# Reading a nanobody interface on a Nocardioides carrier domain-containing protein

The target is a carrier domain-containing protein from Nocardioides, or possibly one domain of it.

Target sequence: MESLVDVMRVVVEPAVRAVLTDRELTSMHLTRDQLGGYSLSLVAVGETFQDWVVQDGVPHLTLADWRERLRSNLVDFVAESGFGWGQDREHGPLG

Starting nanobody: EVQLVESGGGVVQPGGSLRLSCAASGFTRFSGEMYWYRQAAGIERELIASITKRGWTMYVDSVKGRFTISRDNSENTMYLQMNSLRAEDTGLYYCAKRERGNAPPSDSGLDGFAVWGQGTLVTVSS

Predicted starting complex, target first:
Amino acid sequence: MESLVDVMRVVVEPAVRAVLTDRELTSMHLTRDQLGGYSLSLVAVGETFQDWVVQDGVPHLTLADWRERLRSNLVDFVAESGFGWGQDREHGPLG
Amino acid sequence: EVQLVESGGGVVQPGGSLRLSCAASGFTRFSGEMYWYRQAAGIERELIASITKRGWTMYVDSVKGRFTISRDNSENTMYLQMNSLRAEDTGLYYCAKRERGNAPPSDSGLDGFAVWGQGTLVTVSS
């Protein structure tokens, strides 16, 4: 089981910084879930995003794989949010 | 009303193949991750595969290489291609989706927002 500190540092922070600016990000919380992994809840400009970010039982996936999955989900989140409607942040917040 | 309806289950010999479908209706947002779970008799449901809107896939080790999840966003349908079936794959197969967020749903539905299908039965017998 990866530590919460490692998951935050290797998976969550890099993925979030690749998509959201510091000004857009209001809060985020990483918690251990009932399925033996980690779940992320964050708020950006009044919009809530929830995702699972690491799970036991898939040892063939690396932390980098989980980071890329999260980054991709955040891109979709911003495109469907009020503050980022229609933006494609695949290449970062300034697009 | 949001609904998920599974189909495609049946009886198959070991080594055989089946393709399951999960038709989704009533969702106002399509962006959510979709999941396949299975449940053998006397055992809790287990997550076996998931797929994001953009097609990123995850498989648990017991099915990786044998099962392929896919998704047709234009038809709001998810599929599970199951090859090289084994007796231990016997069980009730469920699709699931949350109304909000991408967290895997639990059986208990923490906020009552988890959406499950009714299940489709897969029996692998010689």
């Amino acid at each position: 089981m990866e530590s919460l500190v490692d998951v935050m540092r290797v998976v969550v922070e890099p993925a979030v910084r690749a998509v959201l600016t510091d000004r857009e990000l209001t809060s985020m919380h990483l918690t251990r879930d009932q399925l033996g992994g980690y779940s992320l809840s964050l708020v950006a400009v009044g919009e809530t995003f929830q995702d699972w970010v690491v799970q036991d039982g898939v040892p063939h996936l690396t932390l980098a794989d989980w980071r890329e999955r999260l980054r991709s989900n955040l891109v979709d989140f911003v495109a469907e949010s009020g503050f980022g409607w229609g933006q494609d942040r695949e290449h970062g917040p300034l697009g | 009303e949001v609904q998920l309806v599974e189909s495609g289950g049946g009886v198959v010999q070991p080594g055989g193949s089946l393709r399951l479908s999960c038709a989704a209706s009533g969702f106002t947002r399509f962006s959510g991750e979709m999941y396949w779970y299975r449940q053998a008799a006397g055992i809790e449901r287990e997550l076996i595969a998931s797929i994001t809107k953009r097609g990123w896939t995850m498989y648990v080790d017991s099915v990786k290489g044998r099962f392929t999840i896919s998704r047709d966003n234009s038809e709001n349908t998810m599929y599970l291609q199951m090859n090289s079936l084994r007796a231990e794959d016997t069980g009730l197969y469920y699709c699931a989706k949350r109304e909000r967020g991408n967290a895997p749903p639990s059986d208990s539905g923490l906020d009552g927002f988890a959406v499950w299908g009714q299940g489709t039965l897969v029996t692998v017998s010689s």

The site includes a largely acidic helical surface (D65, R69, D76, F77, E80), strand residues (E47, Q50, D51, W52) and loops (Q55, V58, H60, D88, E90). Numbering runs sequentially along each chain and follows no antibody scheme. Every structure and binding effect described here is a computational prediction, not a measurement. Each trial is compared with the parent sequence, meaning the best design up to that point.

## S31->R

Q: What happens when CDR1 serine 31 becomes arginine?

A: The calculation rates the two about equally, so the parent sequence stays. Serine hydrogen-bonds to target E80, while arginine lies against it and forms a salt bridge. The charge pair may only repay the cost of ordering a long, well-hydrated side chain.

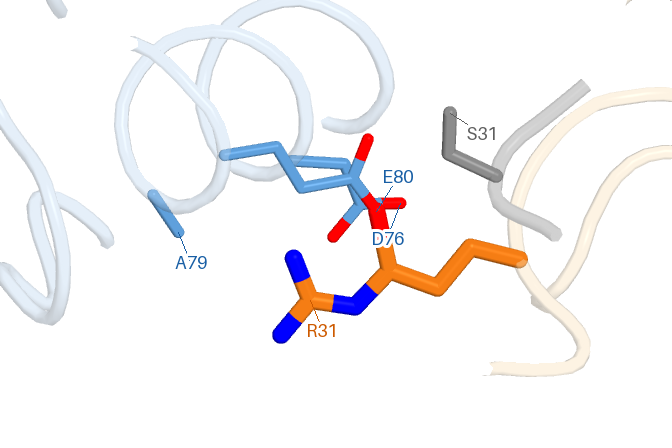
S31->R with target D76, A79 and E80; the old side chain is gray, the new one orange and the target residues blue. In every panel, a dashed line is a polar contact in that particular model; only those that persist from model to model count as bonds in the text.

## E33->W/R54->N

Q: How does tryptophan at CDR1 position 33 fare alongside asparagine at CDR2 position 54?

A: The pair is disfavored by the calculation and dropped. In the parent sequence, E33 forms a salt bridge with target R69 and hydrogen-bonds to target W52, while R54 pairs with target D76 and E90. The variant cannot be placed reliably, so blaming the lost charges is an inference.

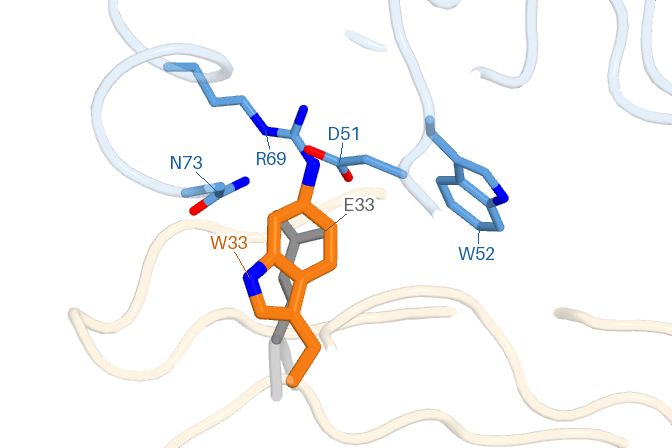
E33->W with target D51, W52, R69 and N73.

## E33->L/Y59->F

Q: What about leucine at 33, with phenylalanine at CDR2 position 59?

A: This is predicted to impair binding, and no dependable pose emerges. Y59 only grazes target V58 and H60, so suspicion falls on position 33. Although E33 sits near the like-charged target D51, its attraction to target R69 may matter more.

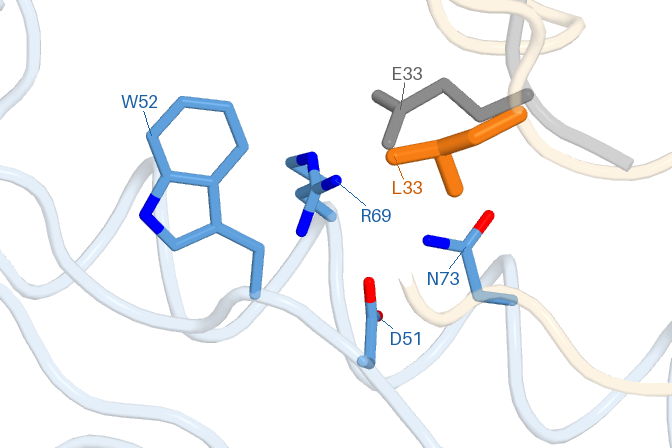
E33->L with target D51, W52, R69 and N73.

## W56->Y/M58->F

Q: Suppose CDR2 takes tyrosine at 56 and phenylalanine at 58?

A: The result is about level by the score, and the parent sequence stands. W56 rests against target L61, D65, W66 and R69, whereas tyrosine meets target E68 and R69. Phenylalanine keeps methionine's contacts with target W52 and V58 but loses L61. Either pair seems able to cover this patch.

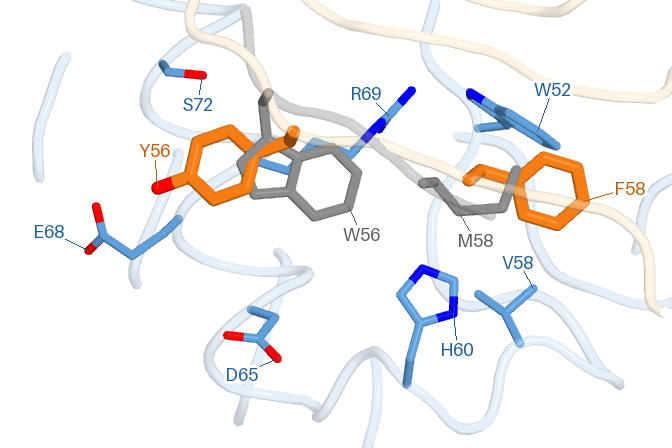
W56->Y/M58->F with target W52, V58, H60, D65, E68, R69 and S72.

## T52->R/N102->D

Q: What follows from arginine at CDR2 position 52 and aspartate at CDR3 position 102?

A: The variant is inferior by the score, with an uncertain placement. Binder T52 lightly touches target R69 and N73, while N102 pairs its backbone with target Q50 and lies against target D51. Each substitution could bring like charges together, though neither is tested alone.

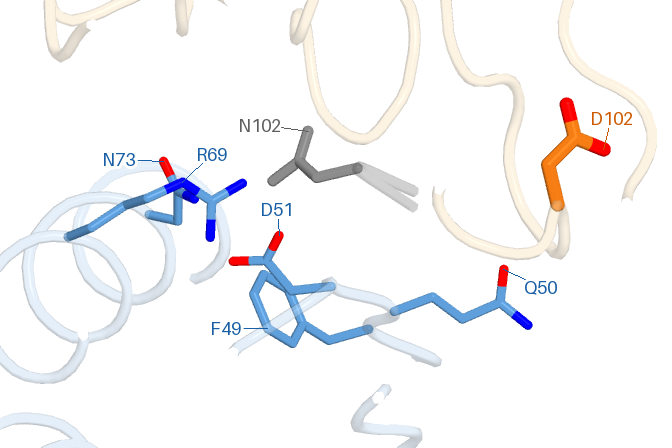
N102->D, laid onto the earlier design's pose, with target F49, Q50, D51, R69 and N73.

## S31->Y/D107->I

Q: How do tyrosine at 31 and isoleucine at CDR3 position 107 compare?

A: They are favored by the calculation and enter the parent sequence. D107 has no stable partner, but isoleucine settles against target Q55 and V58, plausibly burying nonpolar surface. Tyrosine gives up serine's hydrogen bond and only brushes target E80.

The pose also shifts. Binder R100 gains a salt bridge to target E47 and contact with target F77, and binder R98 bonds to the backbone of target Q50 as binder N102 lets go of it. The contacts point toward isoleucine without isolating its effect.

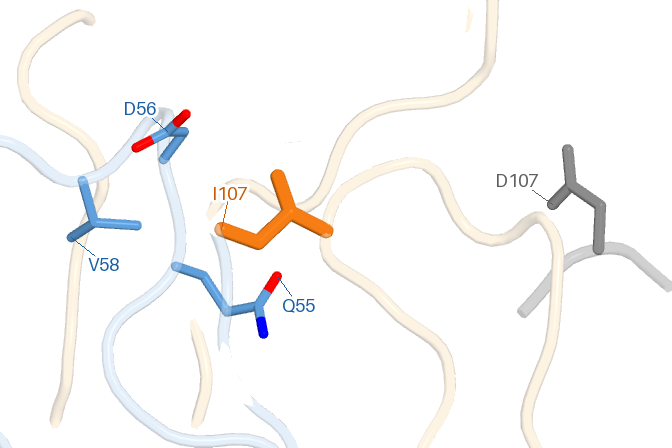
D107->I, with the old binder laid onto the new pose, beside target Q55, D56 and V58.

## R54->W/G101->H

Q: What if tryptophan replaces R54 and histidine replaces CDR3 glycine 101?

A: The calculation strongly disfavors this pair and finds no trustworthy pose. In the parent sequence, R54 forms salt bridges with target D76 and D88, and G101 pairs backbone to backbone with target Q50. Lost charge, crowding beside the strand, or both could be responsible.

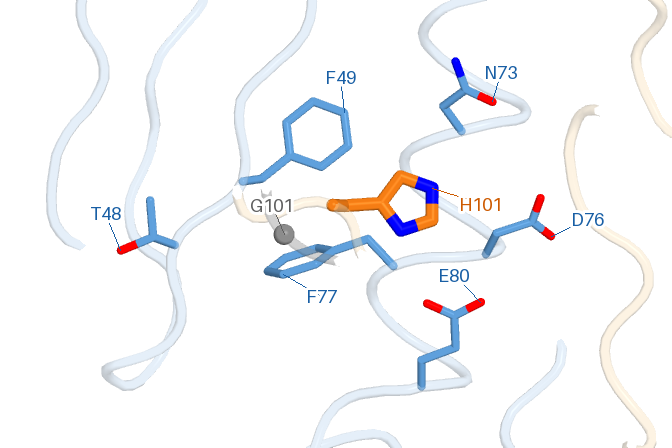
G101->H with target T48, F49, N73, D76, F77 and E80.

## I107->H

Q: What does histidine do at 107?

A: It is predicted to impair binding, so isoleucine stays. The packing against target Q55 and V58 gives way to a glancing contact with target L35. This single substitution suggests that the loop patch suits an aliphatic side chain better than a polar ring.

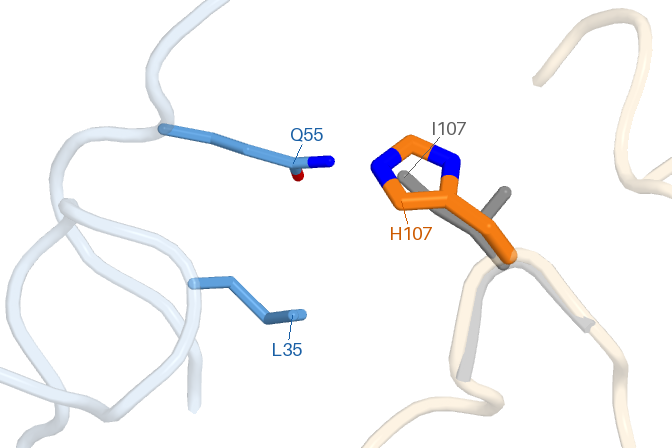
I107->H, with the old binder laid onto the new pose, beside target L35 and Q55.

## Y59->E/S106->T

Q: And glutamate at 59, with threonine at CDR3 position 106?

A: Predicted binding is essentially unchanged, and neither is kept. Position 59 has no lasting contact in either form, and both residues at 106 skim target W52. Elsewhere, binder R54 and W56 gain packing while binder R100 loses contact with target F77, changes that may offset one another.

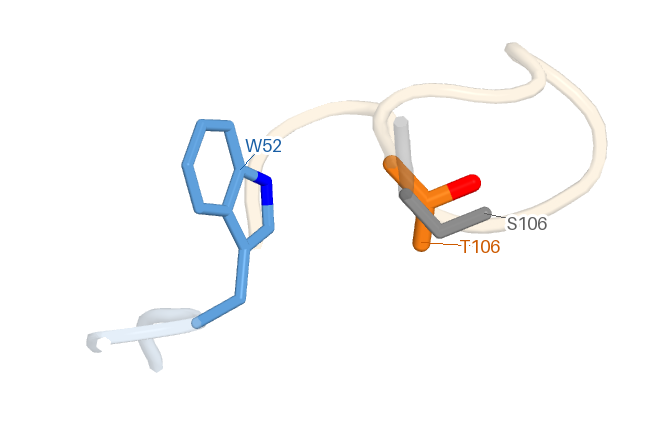
S106->T with target W52.

## Y31->K

Q: How does lysine compare with tyrosine at 31?

A: Lysine is inferior by the score. Despite its charge, it remains at the fringe of target E80 and makes no salt bridge. Binder T52 loses its hold on target S72, and the bond to target Q50 passes from binder R98 back to N102. The cost may lie in these indirect changes.

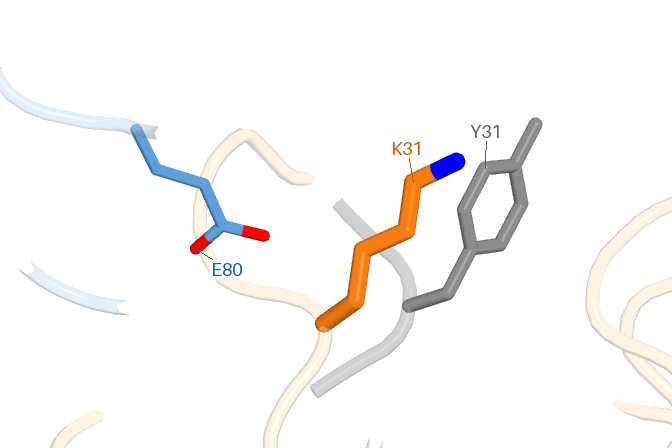
Y31->K with target E80.

## A103->L

Q: What happens when CDR3 alanine 103 grows into leucine?

A: The substitution is predicted to improve binding and is carried forward. Alanine offers a backbone hydrogen bond to target Q50, whereas leucine spreads across target Q50, D51 and W52. Binder I107 also gains a backbone bond to target Q55. Fuller coverage of the strand apparently outweighs a lost salt bridge between binder K53 and target E80.

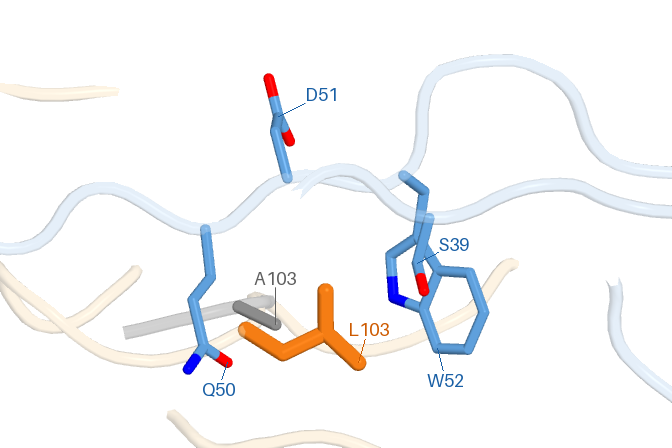
A103->L with target S39, Q50, D51 and W52.

## Y31->S/D111->S

Q: What comes of serine at both 31 and CDR3 position 111?

A: This pair is superior by the score and joins the parent sequence. Position 31 now lies against target E80 with either side chain, position 111 eases away from target W52, and binder R29 gains a salt bridge to target E80. Shedding negative charge near an acidic target may help, as may a smaller residue in CDR1, but the effects cannot be separated.

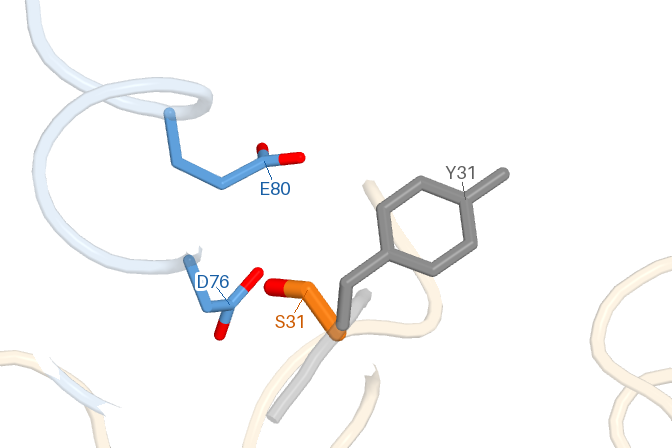
Y31->S with target D76 and E80.

## R100->G

Q: What if CDR3 arginine 100 becomes glycine?

A: Glycine is heavily disfavored by the calculation. Arginine forms a salt bridge with target E47, hydrogen-bonds to the backbone of target F77, and lies along target F77 and E80. Glycine keeps none of this, and binder R29, S31 and G32 lose contacts too, suggesting that R100 also helps seat CDR1.

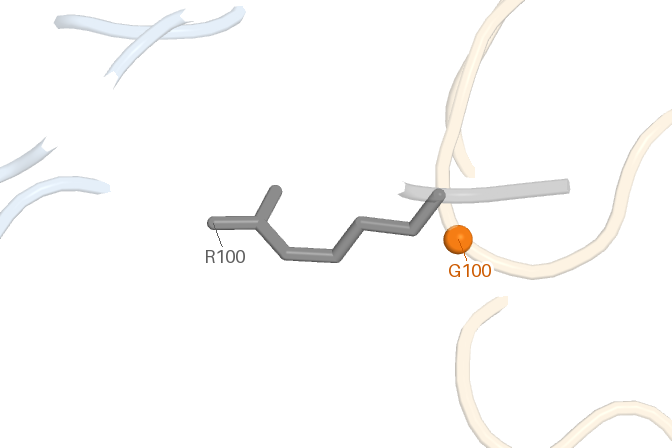
R100->G, with the old binder laid onto the new pose and no target residue near enough to draw.

## G32->S/R100->S

Q: How do serines at CDR1 position 32 and at 100 fare?

A: They are far inferior by the score. S100 hydrogen-bonds to target E80 but lacks arginine's reach and charge, and position 32 loses its backbone bond to target D76. Given the previous trial, removing R100 could explain much of the decline.

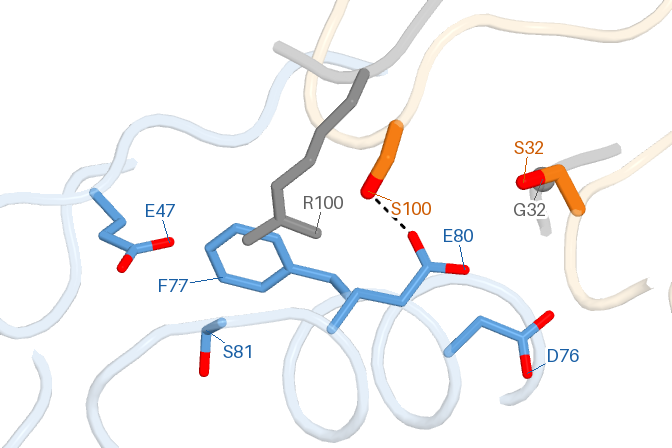
G32->S/R100->S with target E47, D76, F77, E80 and S81.

## L103->P

Q: What does proline do at 103?

A: It is predicted to impair binding severely. Leucine covers target S39, Q50, D51 and W52, while proline reaches only Q50. Binder G101 loses its backbone bond to target Q50, although binder P105 gains one to target W52. Proline probably both uncovers the strand and reshapes the loop.

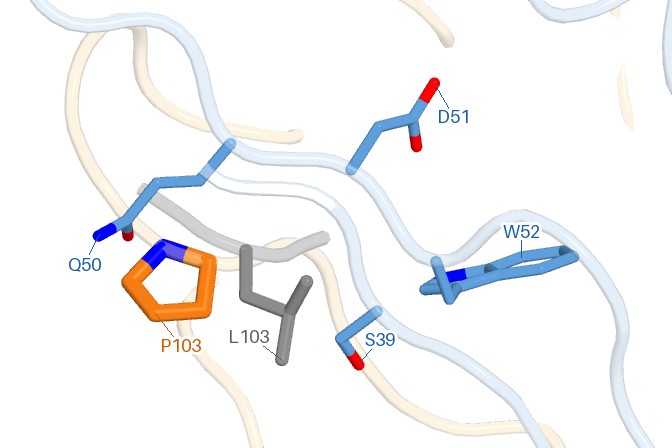
L103->P with target S39, Q50, D51 and W52.

## R29->F

Q: Suppose CDR1 arginine 29 becomes phenylalanine?

A: The calculation disfavors it, so arginine remains. R29 engages both the carboxylate and the backbone of target E80 and leans on target W85. Phenylalanine, unable to make those polar bonds, finds no consistent contact, and the binder also loses hydrogen bonds to target D76 and H60.

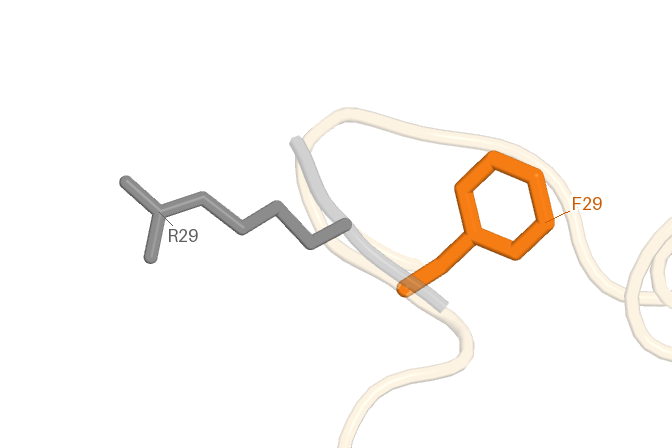
R29->F, with the old binder laid onto the new pose and no target residue near enough to draw.

## R100->P/I107->L

Q: What about proline at 100 with leucine at 107?

A: By the score, this variant is much inferior. Proline loses all of arginine's target contacts. Leucine still meets target V58 but releases Q55, and binder G101 loses its bond to target Q50. Position 100 is the likelier main cause, so leucine cannot be judged separately.

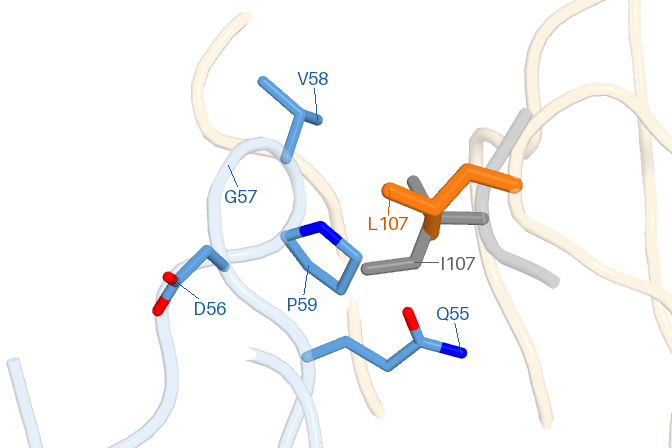
I107->L with target Q55, D56, G57, V58 and P59.

## G32->R/P104->N

Q: How does arginine at 32 combine with asparagine at CDR3 position 104?

A: The combination is strongly disfavored by the calculation. R32 gains a salt bridge to target E80, but binder R29 loses its own, and glycine's backbone bond to target D76 disappears. Asparagine keeps proline's contact with target D51 but not with W52. The new charge pair seems merely to displace an existing one.

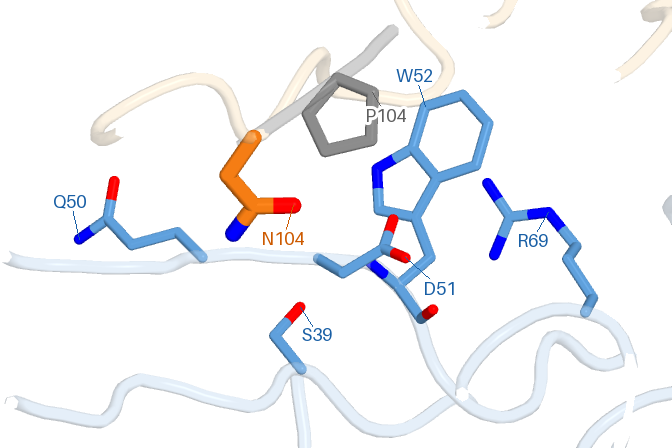
P104->N with target S39, Q50, D51, W52 and R69.

## Y35->F/G101->H

Q: What follows from phenylalanine at CDR1 position 35 and histidine at 101?

A: They are predicted to impair binding and are not kept. Neither residue at 35 holds a target contact. Histidine retains a backbone bond to target Q50, nestles against target F49, D76 and F77, and bonds to target E80. Yet binder R29 and R100 lose their salt bridges, which may be worth more than the added packing.

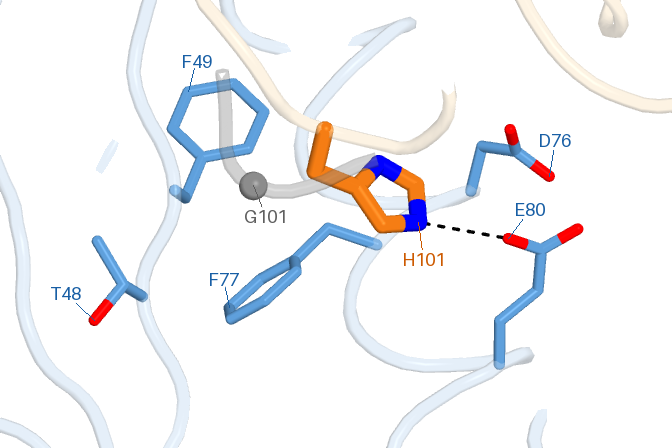
G101->H with target T48, F49, D76, F77 and E80.

## What this target wants from a binder

The best design overall comes from the Y31->S/D111->S trial and differs from the start by A103->L/D107->I/D111->S. It is far superior to the start by the score, and its interface is confidently predicted.

Final sequence: EVQLVESGGGVVQPGGSLRLSCAASGFTRFSGEMYWYRQAAGIERELIASITKRGWTMYVDSVKGRFTISRDNSENTMYLQMNSLRAEDTGLYYCAKRERGNLPPSISGLSGFAVWGQGTLVTVSS

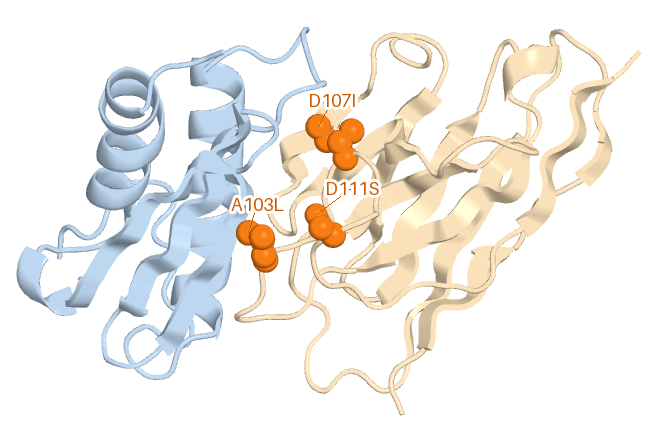
The final complex, with the target pale blue, the binder pale orange and side chains that differ from the start as orange spheres.

The predictions favor well-placed positive charges facing the target's acids: binder R100 at target E47, R29 at target E80, K53 at target D76 and E80, and R54 at target D88 and E90. Single substitutions support R100 most strongly, then R29. Binder R98 pairs with target D51, and binder E33 supplies a negative charge for target R69.

They also favor nonpolar packing from CDR3, with leucine at 103 across target Q50 to W52, proline at 104 beside it, and isoleucine at 107 against target Q55 and V58. In CDR2, binder position 56 lays an aromatic ring against the helix. Binder glycines 32 and 101 contribute backbone hydrogen bonds, though the evidence for keeping them, as for serine at 111, comes only from paired substitutions.

The predictions argue against removing the anchoring arginines, placing proline at 103 or putting histidine at 107. Extra positive charge is no general remedy either: no variant adding it at binder position 31, 32 or 52 improves predicted binding. Weigh each new contact against whatever it displaces.